The starting design is a 126-residue nanobody that sits with its CDR2 and CDR3 loops against the strands of Sm protein F from Trichonephila. All structures and binding outcomes here come from computational prediction, and none has been measured experimentally.

Target sequence: MSTVSVPIVNPKPFLRSLVGKWVNVKLKWGLEYRGRLVISDVYMNLQLELVEEYTEKEVHGRMDKLIIRCNNVLHIHELDNEETEKIVQYWQSRGRLEK

Starting nanobody: QVQLQESGGGLVQAGGSLTLSCAVSGLTSSIDVMGWFRQAPGKEREFVAAIRLIIGATYYTDSVKGRFTISRDNAKNTVFLQMNSLKPEDTAVYYCAAISERRLPRAIRAKYYDYWGQGTQVTVSS

Predicted structure:
Amino acid sequence: MSTVSVPIVNPKPFLRSLVGKWVNVKLKWGLEYRGRLVISDVYMNLQLELVEEYTEKEVHGRMDKLIIRCNNVLHIHELDNEETEKIVQYWQSRGRLEK
Amino acid sequence: QVQLQESGGGLVQAGGSLTLSCAVSGLTSSIDVMGWFRQAPGKEREFVAAIRLIIGATYYTDSVKGRFTISRDNAKNTVFLQMNSLKPEDTAVYYCAAISERRLPRAIRAKYYDYWGQGTQVTVSS
């Protein structure tokens, strides 16, 4: 039994596993967006809903939907439990998510 | 050097619509964000709407959300503010503004805007 760590060269299965989850998307120039990933198309464009824009770890913008072209993405990851609770609580308080 | 020229202001009845335009000239390839601000007499200049040109993200202050739409043309040399369902409270001088360079600026804060137009008056009568 061997476990070989190789670079990930096809990110599509990983991106598909994130659909429906709360993610953080960092752009190549440092802006970050958090939201629920709704769609990841064949070109790896990301559609987020219930979005918060972060600069320097502060929320400075919110929007219902954002489509991020893959060529602008530096990385994407799922939010941890604490991060998820904060964004979910905000949108619940605004009536955009059910309790 | 970037220059901004607003147009489209005027007098309109409450409930009416206006479209503001902002023509952008000069070193336009350096522009990251275009925004609209407004200032009523005796009040501080306030954020209205902005668009990040590369990613297409749009921002609106709460009082205009659902009524105003910021957009741009295909050549990206003109930015528009479609203002519907206008109220007397929308009366102000409207300024187009721009941020150059992608230094993570907050699009809603006036202090991050490098370039400003001269403003166009919008008056909404009751």

Numbering is sequential along each chain and follows no antibody scheme. In CDR2, R52 packs against target L31 and forms a salt bridge with target E53. Binder I54 touches target W29, and binder I55 rests on target L27 and Y33. Binder Y59 hydrogen-bonds to target Y33 and E53 and lies against E53, G61 and M63. In CDR3, L104 meets target G30 and L31, while R106 lies along target E58 and H60, forming a salt bridge with E58. Each mutant is built on the running best, initially this design, and compared with it.

The first mutant changes A to F at position 57, in CDR2, and predicted affinity is much higher. The alanine only grazes target Y33, M63 and L66, whereas the phenyl ring packs against all three and also E53, G61 and R62. It probably fills a partly hydrophobic surface that a methyl group leaves uncovered. Binder R103 gains contact with target W29, while binder Y59 and L104 lose their packing on target M63 and L31, respectively. This mutant becomes the running best.

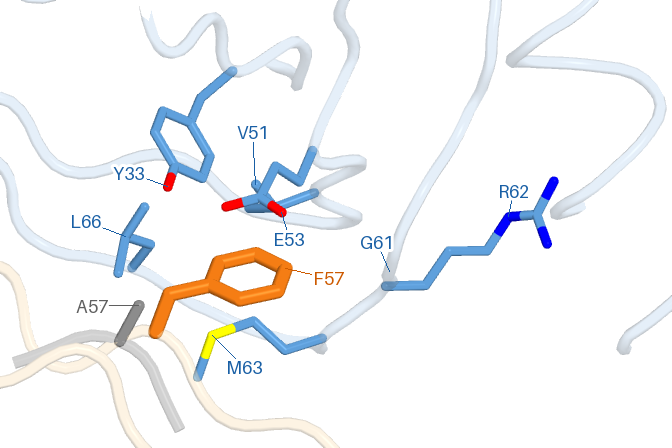
A to F at position 57 beside target Y33, M63 and L66, with the old side chain gray, the new one orange and target residues blue. These views use one predicted model apiece and draw its polar contacts as dashes; only those that persist from model to model count as bonds in the text.

With R to K at position 52 and I to E at position 54, both in CDR2, predicted affinity decreases sharply. The model cannot place the mutant reliably, so its new contacts are unknown. Lysine keeps the charge but may not reproduce arginine's salt bridge to target E53, and glutamate puts a charge where isoleucine meets target W29. Either could be responsible.

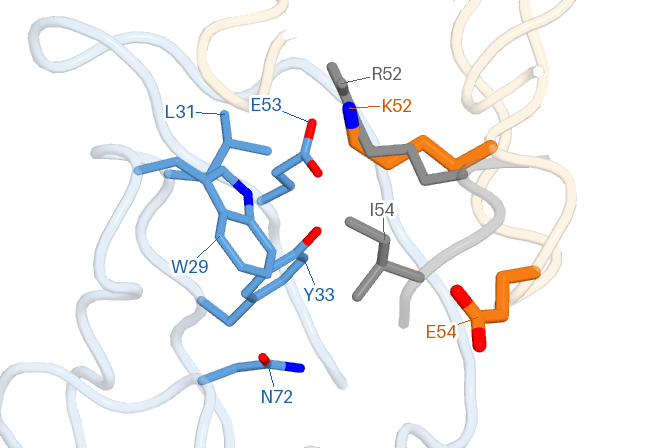
R to K at position 52 and I to E at position 54, near target W29, L31 and E53.

Changing A to V at position 107, in CDR3, gives a much lower predicted affinity. The alanine has no persistent target contact and the mutant has no dependable pose, so contacts do not explain the result. A branched side chain might disturb the loop's shape.

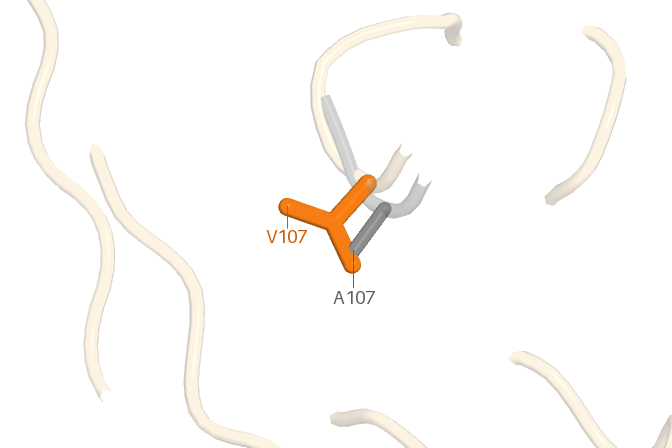
A to V at position 107, overlaid on the earlier pose, with no target residue close enough to draw.

The next mutant carries F to W at position 57, and predicted affinity is far lower. The phenylalanine lies among target Y33, M63 and L66, but with tryptophan the placement becomes uncertain. Both are aromatic, which suggests that the larger indole fits this space poorly.

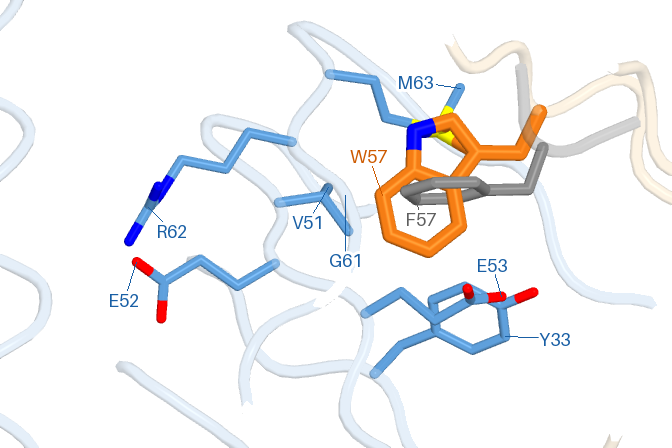
F to W at position 57, near target Y33, V51 and M63.

Combining F to W at position 57 with Y to N at position 59 also decreases predicted affinity greatly. No convincing complex emerges. Asparagine lacks the ring that hydrogen-bonds to target E53 and covers G61, but tryptophan alone already causes a large decrease, so little can be inferred about position 59.

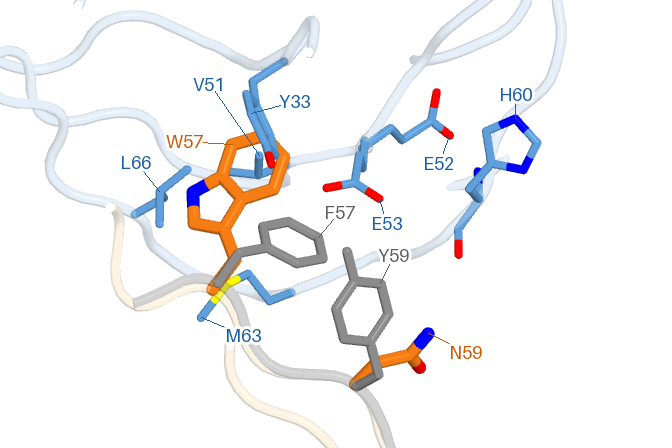
F to W at position 57 and Y to N at position 59, overlaid on the earlier pose near target Y33, E53 and M63.

For T to G at position 58, in CDR2, predicted affinity is much lower. The threonine merely brushes target R62 and M63, too little to explain why the pose becomes unreliable. Glycine may loosen the backbone between binder F57 and Y59.

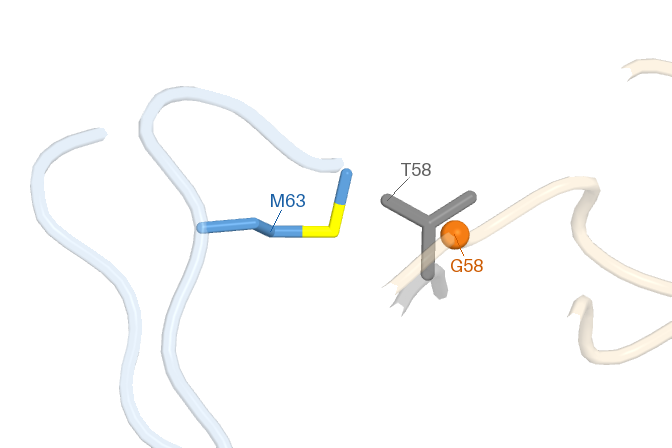
T to G at position 58, overlaid on the earlier pose beside target M63.

R to L at position 52, together with R to W at position 103 in CDR3, brings a large decrease in predicted affinity. Leucine cannot form the salt bridge to target E53, and tryptophan replaces a flexible side chain against target W29 with a rigid one. With no trustworthy pose, the two effects cannot be separated.

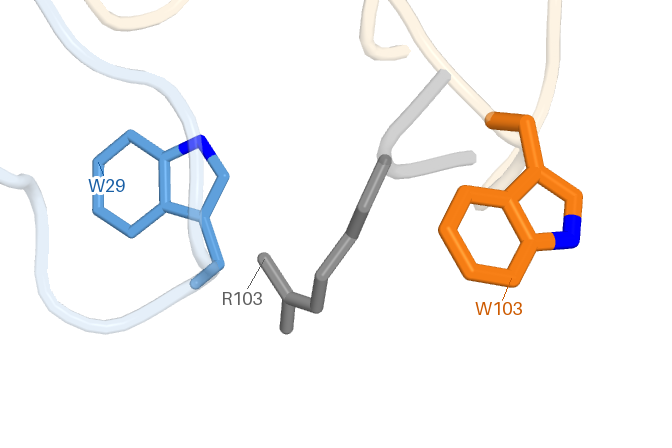
R to W at position 103, overlaid on the earlier pose beside target W29.

When F to E at position 57 accompanies R to V at position 103, predicted affinity is far lower. The binder's position is unresolved. Glutamate would bring negative charge close to target E53 and a largely nonpolar patch, while valine may be too short to reach target W29.

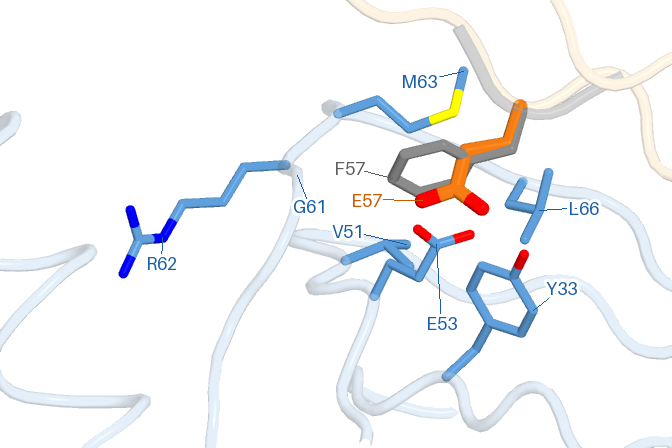
F to E at position 57, overlaid on the earlier pose near target Y33, E53 and M63.

After P to H at position 105, in CDR3, predicted affinity decreases markedly. Proline packs against target T55, whereas histidine finds no lasting contact. The binder shifts on the target, and its R103 leaves target W29. Proline's constrained backbone may help set the loop's position.

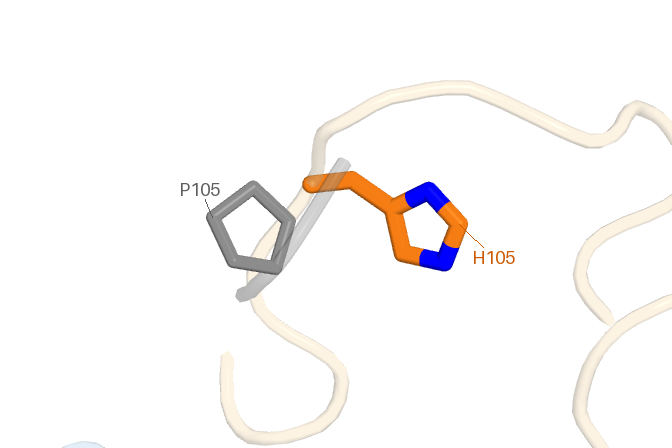
P to H at position 105, with the old binder overlaid on the new pose and no target residue close enough to draw.

A mutant with I to W at position 55, in CDR2, and R to F at position 103 has much lower predicted affinity. It cannot be placed with confidence. Tryptophan may crowd the site where isoleucine meets target L27 and Y33, and phenylalanine removes the positive charge beside target W29.

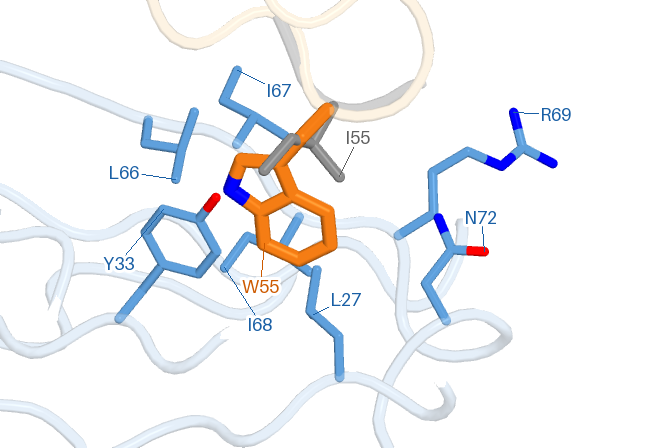
I to W at position 55, overlaid on the earlier pose near target L27 and Y33.

With I to L at position 55 and Y to A at position 59, predicted affinity is again far lower. No reliable pose is found. Leucine stays hydrophobic but presents a different shape to target L27 and Y33, and alanine cannot hydrogen-bond to target E53 through its side chain. Neither mutation is isolated.

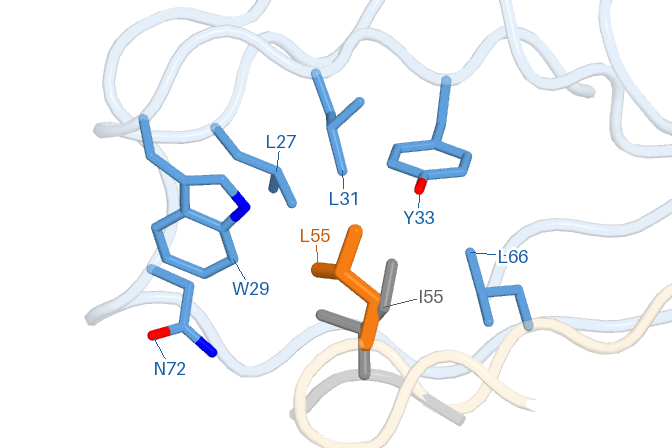
I to L at position 55, overlaid on the earlier pose near target L27, L31 and Y33.

Pairing T to W at position 58 with Y to L at position 59 decreases predicted affinity substantially. The new contacts are uncertain. Tryptophan adds bulk where threonine only skims target R62 and M63, and leucine offers target E53 no hydrogen-bond donor.

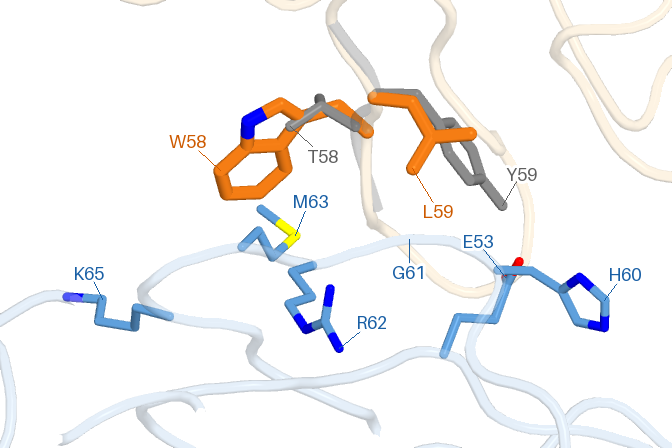
T to W at position 58 and Y to L at position 59, overlaid on the earlier pose near target E53, R62 and M63.

On its own, R to Y at position 103 gives a much lower predicted affinity. Arginine lies against target W29, while the tyrosine mutant has no settled pose. Arginine's charge or flexibility may matter here, although the contacts do not establish why.

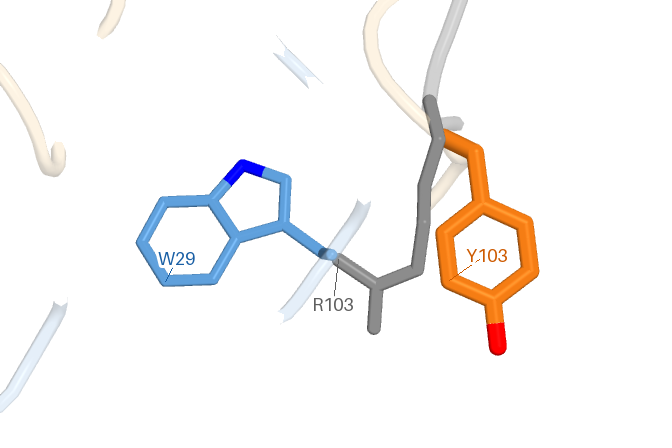
R to Y at position 103, overlaid on the earlier pose beside target W29.

For the single mutation I to E at position 55, predicted affinity decreases steeply. The model no longer places the binder reliably. Isoleucine covers target L27 and Y33, and burying a carboxylate against them would probably be costly.

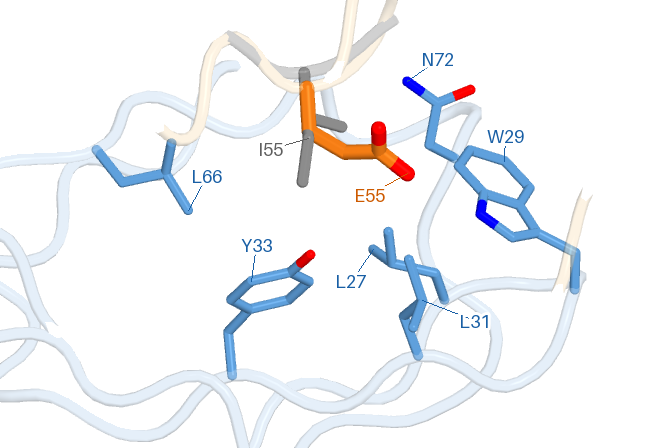
I to E at position 55, overlaid on the earlier pose near target L27, L31 and Y33.

T to S at position 58 plus R to F at position 103 leaves predicted affinity far lower. The pose is doubtful. Serine removes only a methyl group near target R62 and M63, while phenylalanine resembles the unfavorable tyrosine beside target W29, but either mutation could contribute.

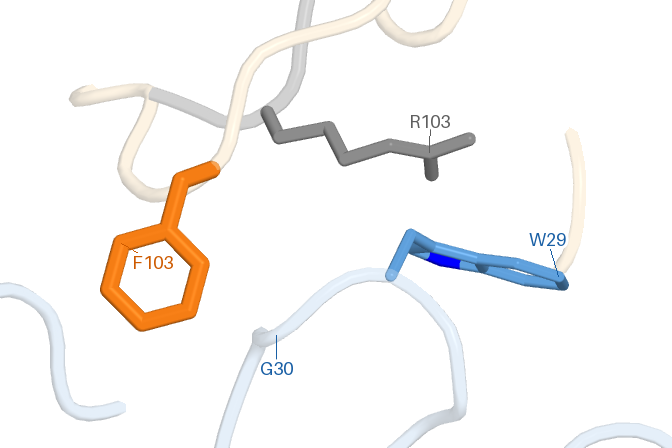
R to F at position 103, beside target W29 and G30.

With F to S at position 57 and R to M at position 106, in CDR3, predicted affinity decreases greatly. No placement is convincing. Serine is too small to cover the phenylalanine's patch, and methionine can form neither arginine's salt bridge to target E58 nor its hydrogen bond to target H60.

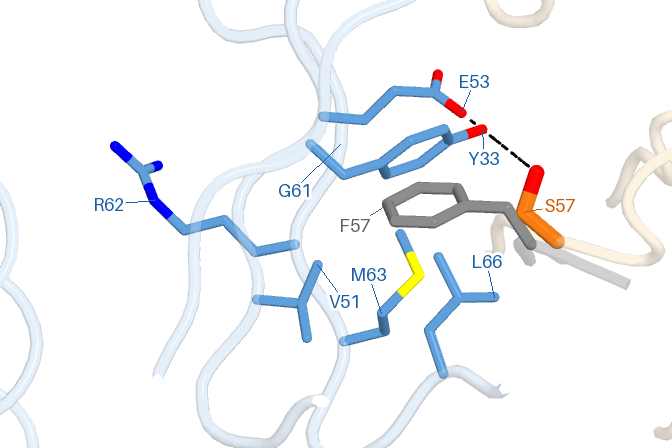
F to S at position 57, near target Y33, M63 and L66.

Another mutant joins F to L at position 57 with R to E at position 106, and predicted affinity is much lower. Its pose is also unreliable. Leucine lacks a flat ring to lay against target Y33 and M63, and glutamate could be repelled by target E58. The running best still differs from the start only by F57.

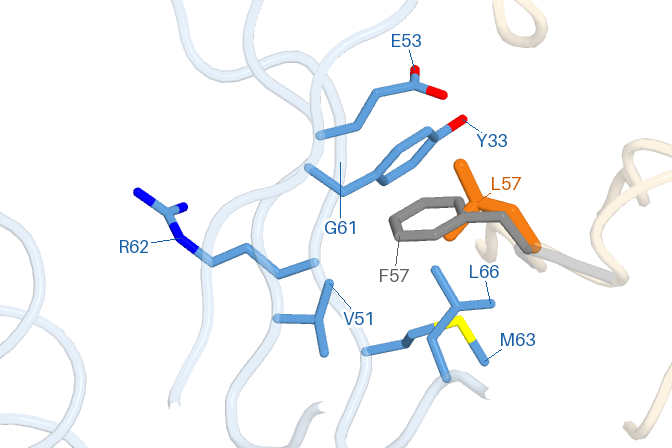
F to L at position 57, overlaid on the earlier pose near target Y33, M63 and L66.

With L to A at position 104 and I to Y at position 108, both in CDR3, predicted affinity increases. Position 104 only grazes target L31 with either side chain. Isoleucine at 108 has no stable contact, but tyrosine packs against target H60 and hydrogen-bonds to it, while binder R103 loses contact with target W29. The H60 interaction is a plausible source of the gain, though neither mutation is tested alone. Both enter the running best.

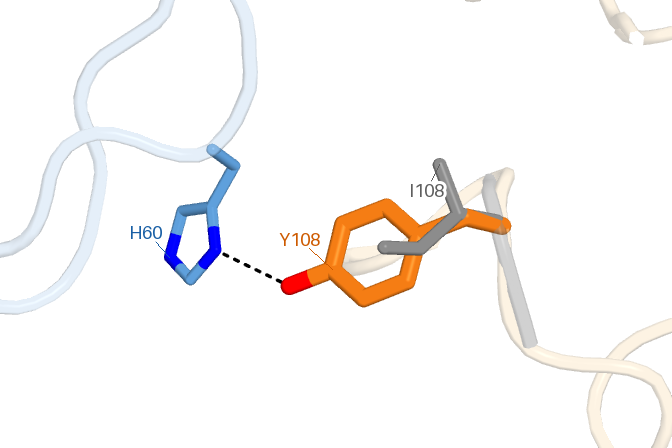
I to Y at position 108, beside target H60.

For Y to H at position 59 with K to E at position 111, in CDR3, predicted affinity is higher. Histidine gives up tyrosine's packing on target E53 but keeps a hydrogen bond to it and adds one to the backbone of target H60. Position 111 has no consistent target contact before or after. Binder R103 returns to target W29, and binder R106 loses its salt bridge with target E58. The added hydrogen bond may help, but an indirect effect of the charge reversal cannot be excluded. Both mutations are kept.

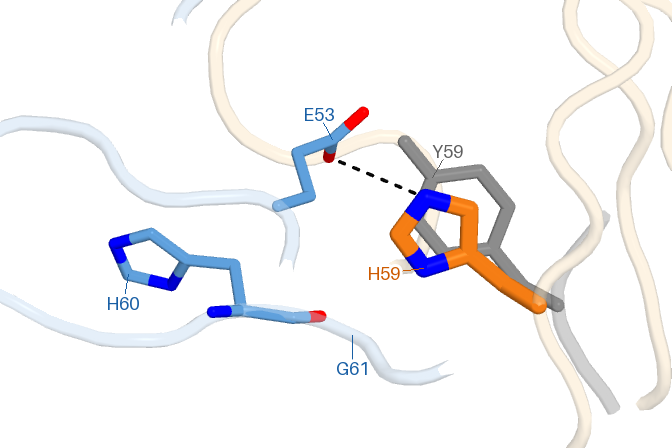
Y to H at position 59, near target E53, H60 and G61.

This last mutant is the best design overall, carrying F57, H59, A104, Y108 and E111. Its predicted affinity is much higher than that of the starting design, and its interface is modelled with confidence. In it, binder F57 also reaches target V51, binder R102 joins R103 against target W29, and binder R106 forms a salt bridge with target E56.

Final nanobody: QVQLQESGGGLVQAGGSLTLSCAVSGLTSSIDVMGWFRQAPGKEREFVAAIRLIIGFTHYTDSVKGRFTISRDNAKNTVFLQMNSLKPEDTAVYYCAAISERRAPRAYRAEYYDYWGQGTQVTVSS

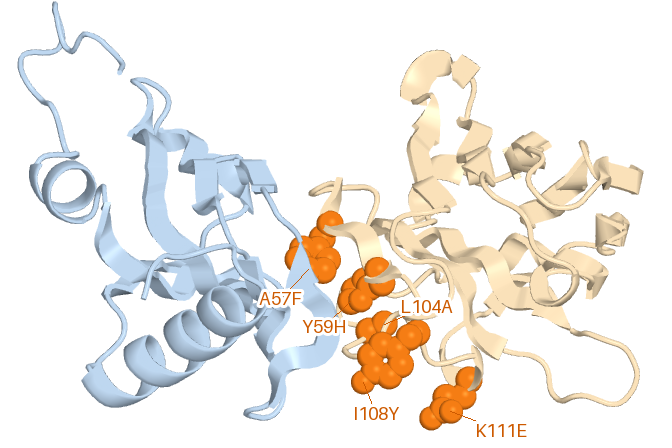
The whole final complex, with the target pale blue, the binder pale orange and side chains that differ from the start as orange spheres.

Against this target, the predictions favor a hydrophobic CDR2 contact flanked by polar partners. The clearest preference is phenylalanine at binder position 57, covering target Y33, M63 and L66 better than either alanine or tryptophan. Binder I55 suits target L27 and Y33, and binder I54 meets target W29. Target E53 is served by arginine at 52 and a hydrogen-bonding ring at 59, although those positions, like 54, are varied only in combination. In CDR3, the favored design keeps R103 beside target W29, R106 near an acidic target residue and Y108 on target H60. The predictions argue against negative charge at 55, tryptophan at 57, glycine at 58, tyrosine at 103, histidine at 105 and valine at 107. The results at 58 and 107 show that even residues with little target contact can strongly affect predicted affinity.